# Reading a nanobody interface on a charged, aromatic patch

A small patch on a protein surface can pose several chemical problems at once. This one mixes acidic side chains, which invite positive partners, with arginines, which repel them, and sets both among broad aromatic rings. A binder has to place charge precisely while still offering enough greasy surface to pack.

The target is a Peptidase M15A C-terminal domain-containing protein, and the binder is a nanobody. Every structure here is a computer prediction, and so is every verdict on binding; nothing has been tested at the bench.

Target sequence: MHYTEARWSGKWPNFTPKEIACKCCGEIVVDEEGMDALQRLRDMWGEPLVINSGHRCFRHNKEVGGVAHSQHLTLAFDVRMPKERHEAFIKLARKCGFRGIGHWDYENFVHLDMGPEREW

Starting nanobody sequence: QVQLVETGGGLVQTGGSLRLSCKASGRTSRLASSGWFRQAPGKERDFVAKISLRRGRTTYADSVKGRFTISRDNASNMVYLLMNNLKPEDTAVYYCAADEVYYFDDNDESLYDYWGQGTQVTVSS

Computed backbone of the complex, before any changes:
Amino acid sequence: MHYTEARWSGKWPNFTPKEIACKCCGEIVVDEEGMDALQRLRDMWGEPLVINSGHRCFRHNKEVGGVAHSQHLTLAFDVRMPKERHEAFIKLARKCGFRGIGHWDYENFVHLDMGPEREW
Amino acid sequence: QVQLVETGGGLVQTGGSLRLSCKASGRTSRLASSGWFRQAPGKERDFVAKISLRRGRTTYADSVKGRFTISRDNASNMVYLLMNNLKPEDTAVYYCAADEVYYFDDNDESLYDYWGQGTQVTVSS
């Protein structure tokens, strides 16, 4: 997929390609379903979302201890979110179409992806 | 890293009741789901019931709904299966399973990383 600045901004105005790209190499994988869900979540949440991790290339995923079938190898979002806000945030994230949600053992972020409906 | 041990199996008459227990030990804090499977001789291992250890949500196979109840005690790392109105077709080895992820609409045994060795339940006529 190739996205002009105008097309990207028209679809996902609150996010940039740079913040979604792999932090080690700048590789980007765009999943429109996932990006649409993230934009809906931003709109419903009403506050800026800080994306700690989006796409991870294979090398970076191994370096940070990601599993071989990590959803970050396509596109997933680790969103900065203090623990006390997790329950409200994940309730909205589920409504926005996110299916995989990891948060229980995390203090300062929530993992969101479009994989199988599951939580951890 | 996680060990599961089942207890409570045995011989019971048709219409009787048993309670199975599953004790988890080791690195249990990350467990998010637990469940029971059973295997009759010559058959594949079948789903019986599961519970979300985080939220308490339960799911049952159609063949046991209304007769079996799964429950948890997170403080003791115990999961229970109360089996009422037992029938000869409930005869099987019952296995406790657990995983670090809870899947909402999928009960397949391949989703579970940790397994007990099983306990025999025999329901006589």

Residues are numbered sequentially along each chain. The target site includes acidic E87, D105, E117 and E119, basic R94 and R118, and aromatic W104 and W120. In the starting model, the nanobody's CDR2 brings R54 to target W104 and D105, and R55 to target E87 and E119. Its CDR3 lays V101, Y102, Y103 and F104 along the target strand around R118 and E119.

Each trial edits the parent, the best design so far. A variant becomes the new parent only if it is predicted to bind better.

## Trial 1: R54I + D105Y

Binder R54, in CDR2, packs on target W104 and forms a salt bridge with target D105. Binder D105, in CDR3, sits near target E117, where two negative charges face each other. The edits make the first residue greasy and the second aromatic. The pair is a poorer predicted binder than the parent. Neither new side chain is placed with confidence. Isoleucine cannot replace arginine's charge opposite target D105, which may contribute, but the two effects are not separated.

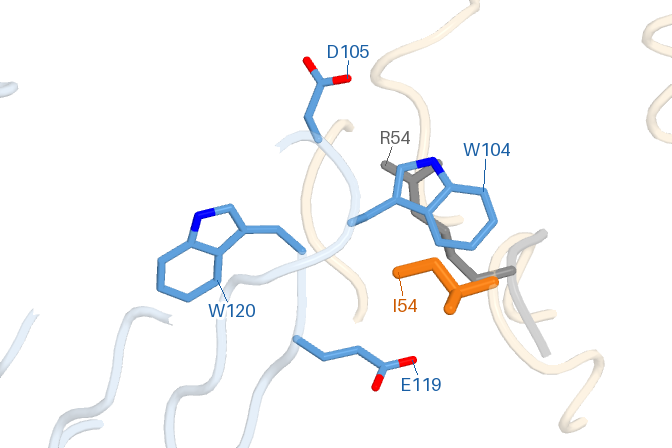
Close-up of R54I, with the old side chain gray, the new one orange, and target residues W104, D105, E119 and W120 blue. Throughout, dashed lines are the polar contacts of just the one model drawn; some don't hold up in repeat predictions, and the text doesn't count them.

## Trial 2: R55H

Binder R55 forms salt bridges with target E87 and E119 and packs on E119. Histidine is smaller and mostly uncharged at neutral pH. This edit is expected to hurt. The model gives no dependable position for H55, so its contacts are unknown; a weaker positive charge between two acids is a plausible reason.

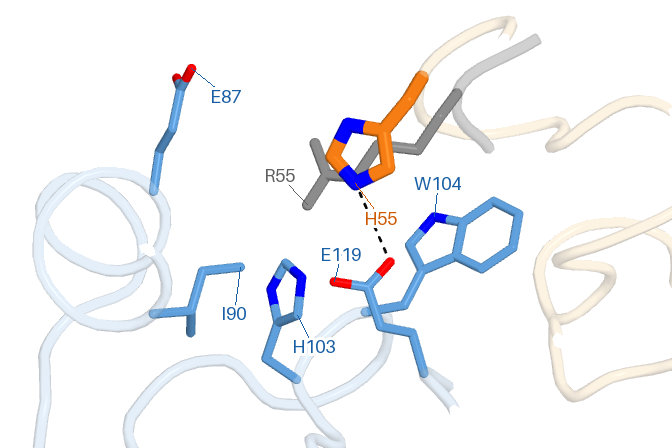
Close-up of R55H near target residues E87, I90, H103, W104 and E119.

## Trial 3: Y102I + F104L

Both residues lie in CDR3. Binder Y102 is held by a backbone-to-backbone hydrogen bond with target E119. F104 has a similar bond with target E117, and its ring packs on target R94, E117, R118 and E119. Swapping both aromatics for aliphatic residues gives a poorer predicted binder than the parent. The new residues cannot be placed reliably. Losing aromatic surface is a likely cost, though the pair cannot say at which position.

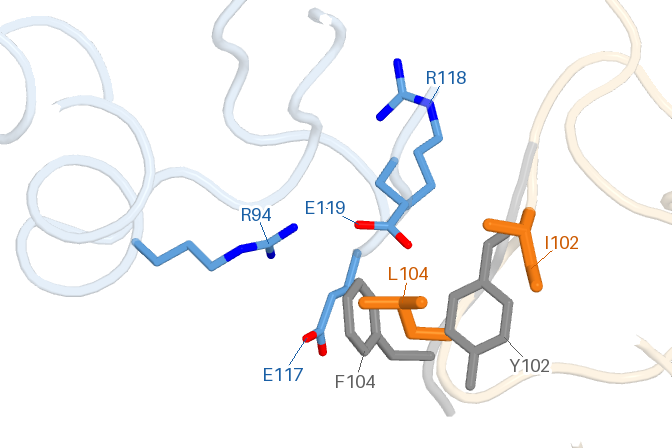
Close-up of Y102I and F104L near target residues R94, E117, R118 and E119.

## Trial 4: R55K + Y103L

Lysine keeps the positive charge at binder position 55, which pairs with target E87 and E119. Leucine replaces the ring of binder Y103, which packs on target P116 and R118. Together the edits are expected to hurt. Again, neither new pose is trustworthy. Leucine's lack of an aromatic ring may matter, but the lysine could equally be responsible.

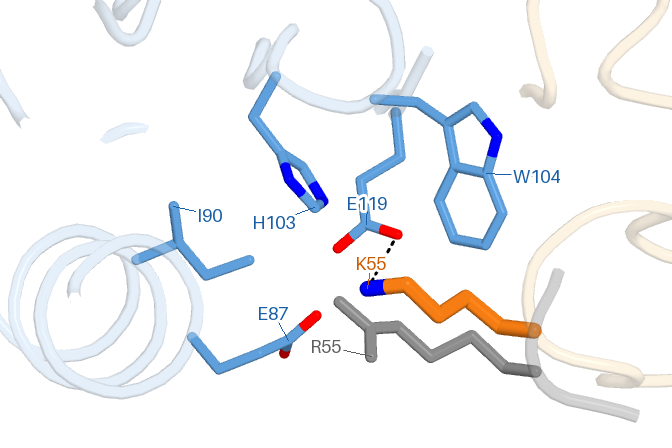
Close-up of R55K near target residues E87, I90, H103, W104 and E119.

## Trial 5: E100R

Binder E100, in CDR3, only grazes target W120. The edit reverses its charge from negative to positive. The variant is a better predicted binder and becomes the parent. Yet R100 makes the same glancing contact as before, so the local contacts do not explain the gain. Less long-range repulsion from the site's acidic residues is one possibility.

In the new parent's model, binder R55 also hydrogen-bonds to target H103 and packs on target W104.

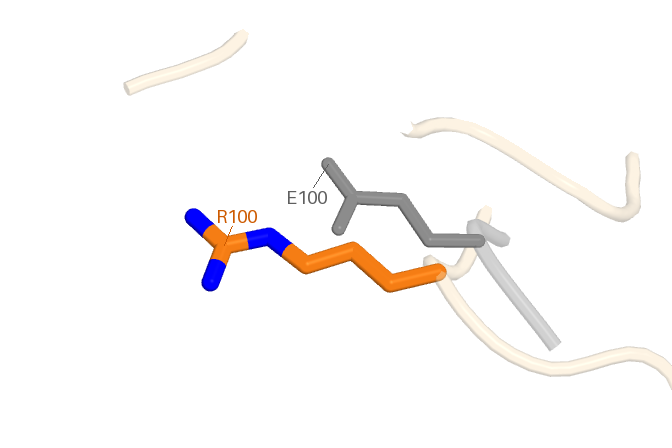
Close-up of E100R, where no target residue is close enough to be drawn.

## Trial 6: V101I + Y102H

Binder V101 packs on target R118, and its neighbor Y102 keeps the backbone pairing with target E119. The edits enlarge the first side chain slightly and replace the second's phenol with an imidazole. The prediction turns against the pair, which ranks below the parent. On paper, much survives: I101 packs on target R118 and also W120, and H102 retains the backbone bond. Binder R55 loses its hydrogen bond to target H103. These contacts do not settle which change does the harm.

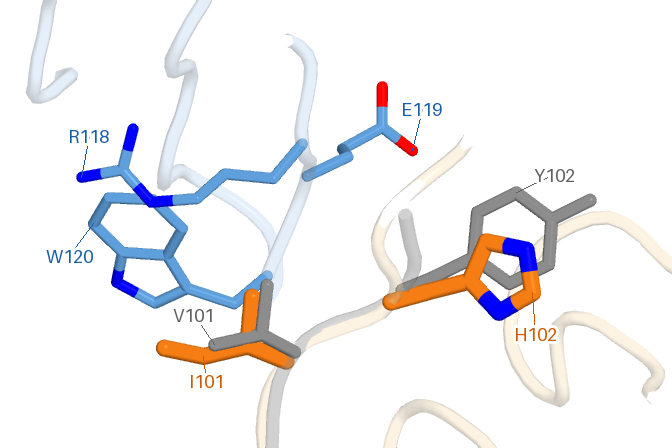
Close-up of V101I and Y102H near target residues R118, E119 and W120.

## Trial 7: F104M

Here binder F104 changes alone. Its ring packs on target R94, E117, R118 and E119, while its backbone bonds to that of E117. Methionine is also greasy, but flexible and not aromatic. The variant is a far poorer predicted binder. M104 has no reliable placement, so the lost contacts cannot be itemized; the missing flat, rigid ring is the simplest suspect.

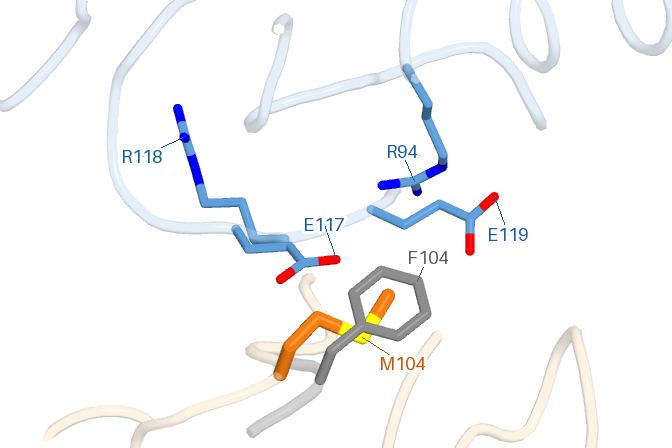
Close-up of F104M near target residues R94, E117, R118 and E119.

## Trial 8: R55Y

In the parent, binder R55 bridges to target E87 and E119, hydrogen-bonds to H103, and packs on W104 and E119. Tyrosine offers a ring and a hydroxyl but no positive charge. It is expected to hurt. Y55 keeps the hydrogen bond to target H103 and the packing on E119, but both salt bridges and the W104 contact disappear. The lost charge probably outweighs what the ring preserves.

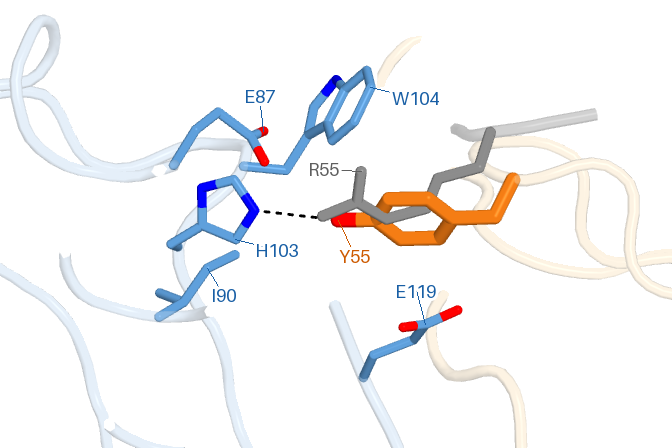
Close-up of R55Y near target residues E87, I90, H103, W104 and E119.

## Trial 9: R54E + F104K

The first edit puts a negative charge where binder R54 packs on target W104 and pairs with target D105. The second replaces the F104 ring, with its broad packing around target R118, by a charged chain. This combination is a much poorer predicted binder. Neither new residue settles into a credible pose. Glutamate would face target D105 with like charge, a likely penalty, but F104K is also present.

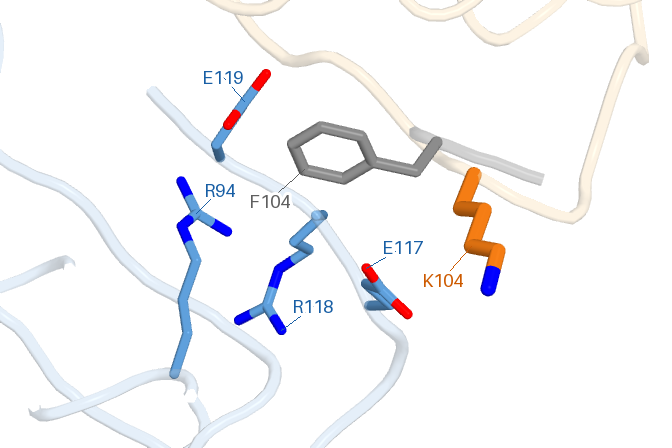
Close-up of F104K from this pair, near target residues R94, E117, R118 and E119.

## Trial 10: F104K

The same lysine is now tried without the change at position 54. The parent's F104 still packs on target R94, E117, R118 and E119. Alone, the edit is again expected to hurt, though less severely than the pair, which suggests that R54E adds harm of its own. K104 keeps the backbone bond and gains a salt bridge with target E117, but packs only on that residue. The new charge apparently does not repay the lost packing.

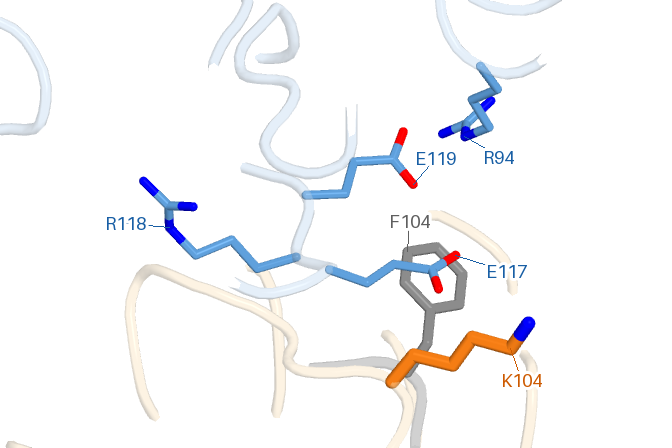
Close-up of F104K as a single edit, near target residues R94, E117, R118 and E119.

## Trial 11: R54K

Binder R54 packs on target W104 and forms a salt bridge with target D105. Lysine preserves the positive charge on a slimmer side chain. This is a better predicted binder, and it becomes the parent. K54 still packs on W104, though its salt bridge is no longer listed. Binder R30, in CDR1, now packs on target D105, while R55 loses its hydrogen bond to H103. Perhaps the smaller lysine leaves room for R30.

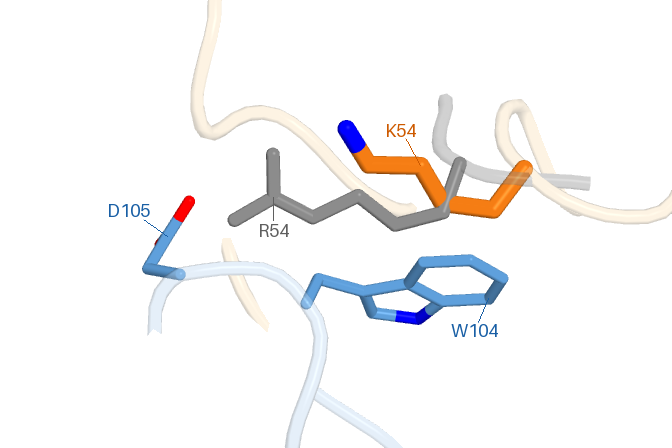
Close-up of R54K near target residues W104 and D105.

## Trial 12: D99A + D105N

Both edits remove a negative charge from CDR3. Binder D99 has no steady target contact; binder D105 sits against the like charge of target E117. The pair is expected to help and is carried forward as the parent. A99 still touches nothing steadily, whereas N105 hydrogen-bonds to target E117. Replacing repulsion with a polar contact is a natural explanation, but D99A may share the credit.

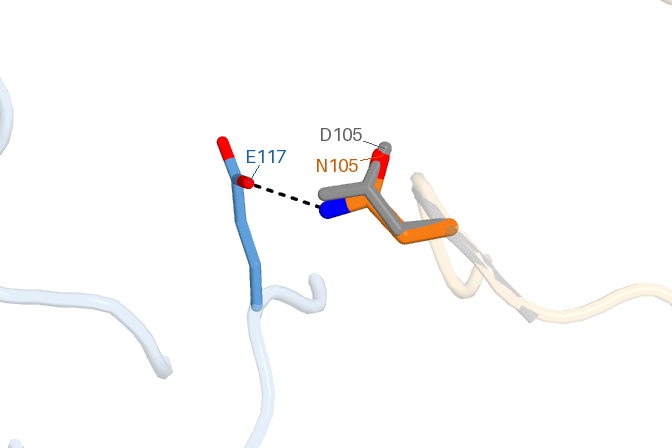
Close-up of D105N near target residue E117.

## Trial 13: A32P + K54R

Binder A32, in CDR1, just brushes target E119. K54 packs on target W104, and the second edit returns it to the original arginine. The variant is a far poorer predicted binder. P32 and R54 largely retain those contacts, but neighboring R55 no longer packs on W104. Proline stiffens a backbone and may disturb the loop, though the pair does not isolate its effect.

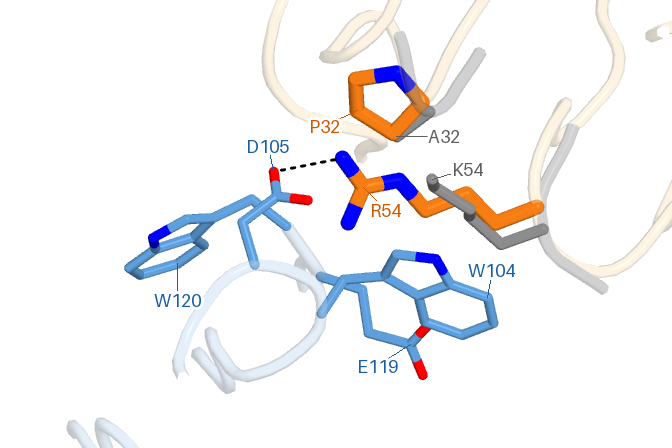
Close-up of A32P and K54R near target residues W104, D105, E119 and W120.

## Trial 14: Y102A + Y103F

Binder Y102 holds its backbone bond to target E119, and Y103 packs on target P116 and R118. Alanine removes one ring entirely; phenylalanine removes only a hydroxyl from the other. The prediction drops sharply. No confident arrangement emerges for either residue. Alanine's loss of bulk is the larger chemical change, but blame cannot be assigned.

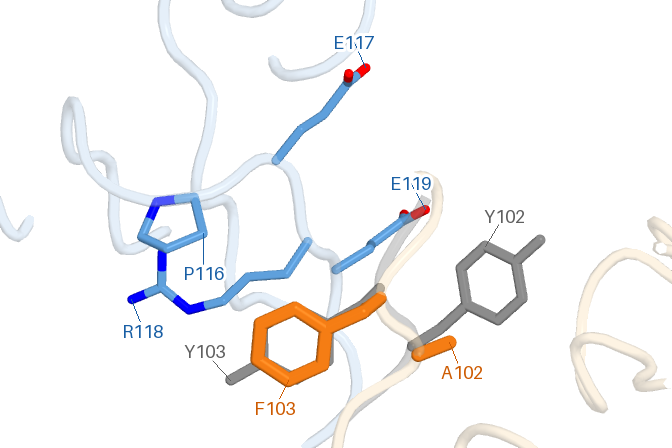
Close-up of Y102A and Y103F, with the variant laid onto the earlier design's pose, near target residues P116, E117, R118 and E119.

## Trial 15: N105R

Binder N105 hydrogen-bonds to target E117. Arginine goes further, offering a full positive charge to that acid. Even so, it is a poorer predicted binder than the parent. The expected salt bridge with E117 does form in the model, so the listed contacts do not explain the loss. Arginine's extra bulk may be a burden here.

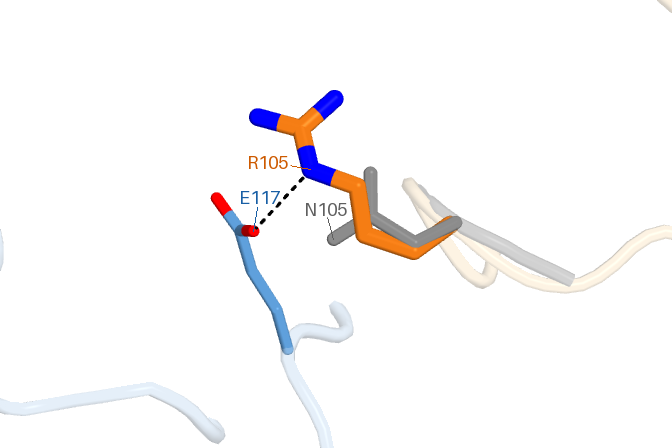
Close-up of N105R near target residue E117.

## Trial 16: Y102Q + F104L

These edits trade two aromatic residues for a polar chain and a smaller greasy one. In the parent, binder Y102 and F104 make backbone bonds to target E119 and E117, and F104 also packs widely. The result is a much poorer predicted binder. Both backbone bonds survive, but L104 packs only on target E117, losing R94, R118 and E119. Backbone pairing alone seems insufficient without the aromatic surface.

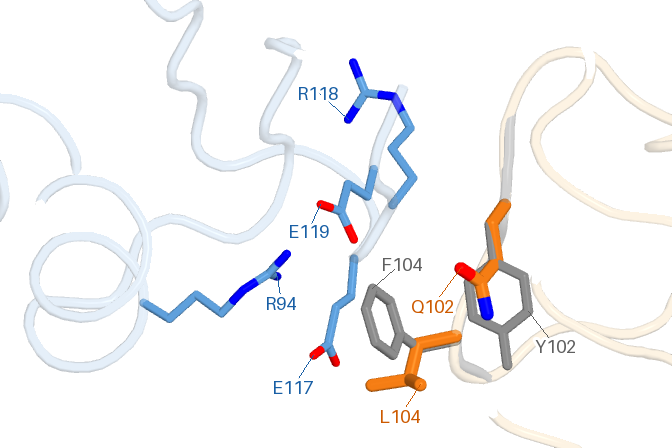
Close-up of Y102Q and F104L near target residues R94, E117, R118 and E119.

## Trial 17: S52N + D108S

Neither binder S52, in CDR2, nor D108, in CDR3, has a steady target contact. One edit lengthens a polar side chain; the other removes a negative charge. Together they are expected to help, and the variant becomes the parent. N52 now lightly touches target E119, while S108 remains out of reach. That is thin evidence for a cause; reduced repulsion from the acidic site is possible.

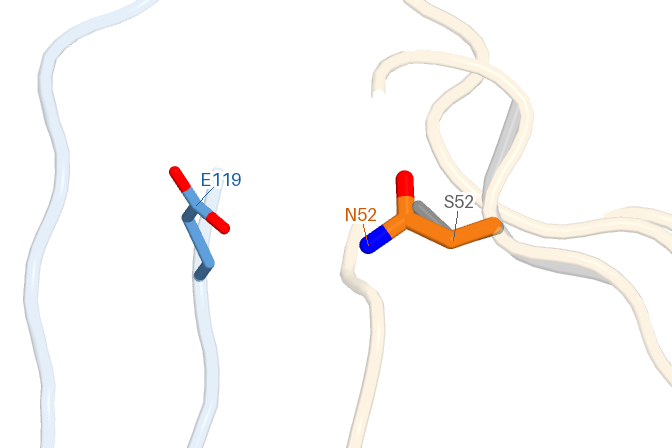
Close-up of S52N near target residue E119.

## Trial 18: K54V

Binder K54 packs on target W104 with target D105 nearby. Valine is greasy, short and uncharged. The edit is expected to hurt badly. V54 still touches W104, but binder R55 no longer packs there. Because contact with the ring persists, the missing positive charge near D105 is a reasonable suspect.

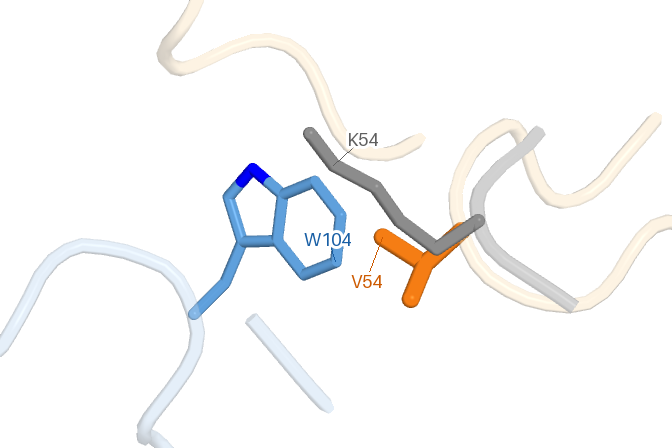
Close-up of K54V near target residue W104.

## The final design

The best design is the parent from trial 17, carrying S52N, R54K, D99A, E100R, D105N and D108S. It is a far better predicted binder than the start. In its confident model, binder R30 packs on and forms a salt bridge with target D105, alongside the contacts of K54, R55, CDR3's V101 to F104, and N105.

Final nanobody sequence: QVQLVETGGGLVQTGGSLRLSCKASGRTSRLASSGWFRQAPGKERDFVAKINLKRGRTTYADSVKGRFTISRDNASNMVYLLMNNLKPEDTAVYYCAAARVYYFNDNSESLYDYWGQGTQVTVSS

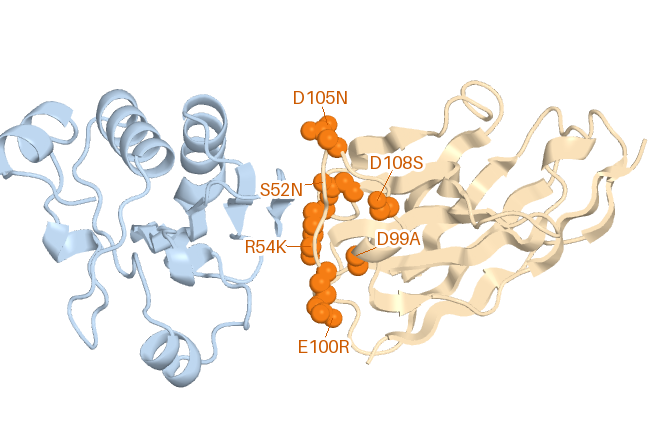
The whole final complex, with the target pale blue, the binder pale orange, and side chains that differ from the start shown as orange spheres.

## What this target wants from a binder

The predictions favor an aromatic ring at binder position 104, packed across target R94, E117, R118 and E119. Methionine and lysine each fail there alone, and leucine fails in pairs. Keeping Y102 and Y103 is also favored, but more cautiously, since every change to them came with another edit.

In CDR2, arginine at 55 suits target E87 and E119: histidine and tyrosine are each predicted to be worse, and lysine is doubtful because it was tested only in a pair. Position 54 favors lysine, which combines positive charge with packing on target W104. Valine keeps the packing and still loses.

Facing target E117, position 105 favors a neutral, polar asparagine over arginine; its advantage over aspartate was seen only alongside D99A. Away from the main contacts, E100R helps by itself, and two pairs that remove negative charge also help. The predictions therefore advise against excess acid in CDR3, but also against assuming that every new salt bridge pays: lysine at 104 and arginine at 105 each gain one and still rank lower.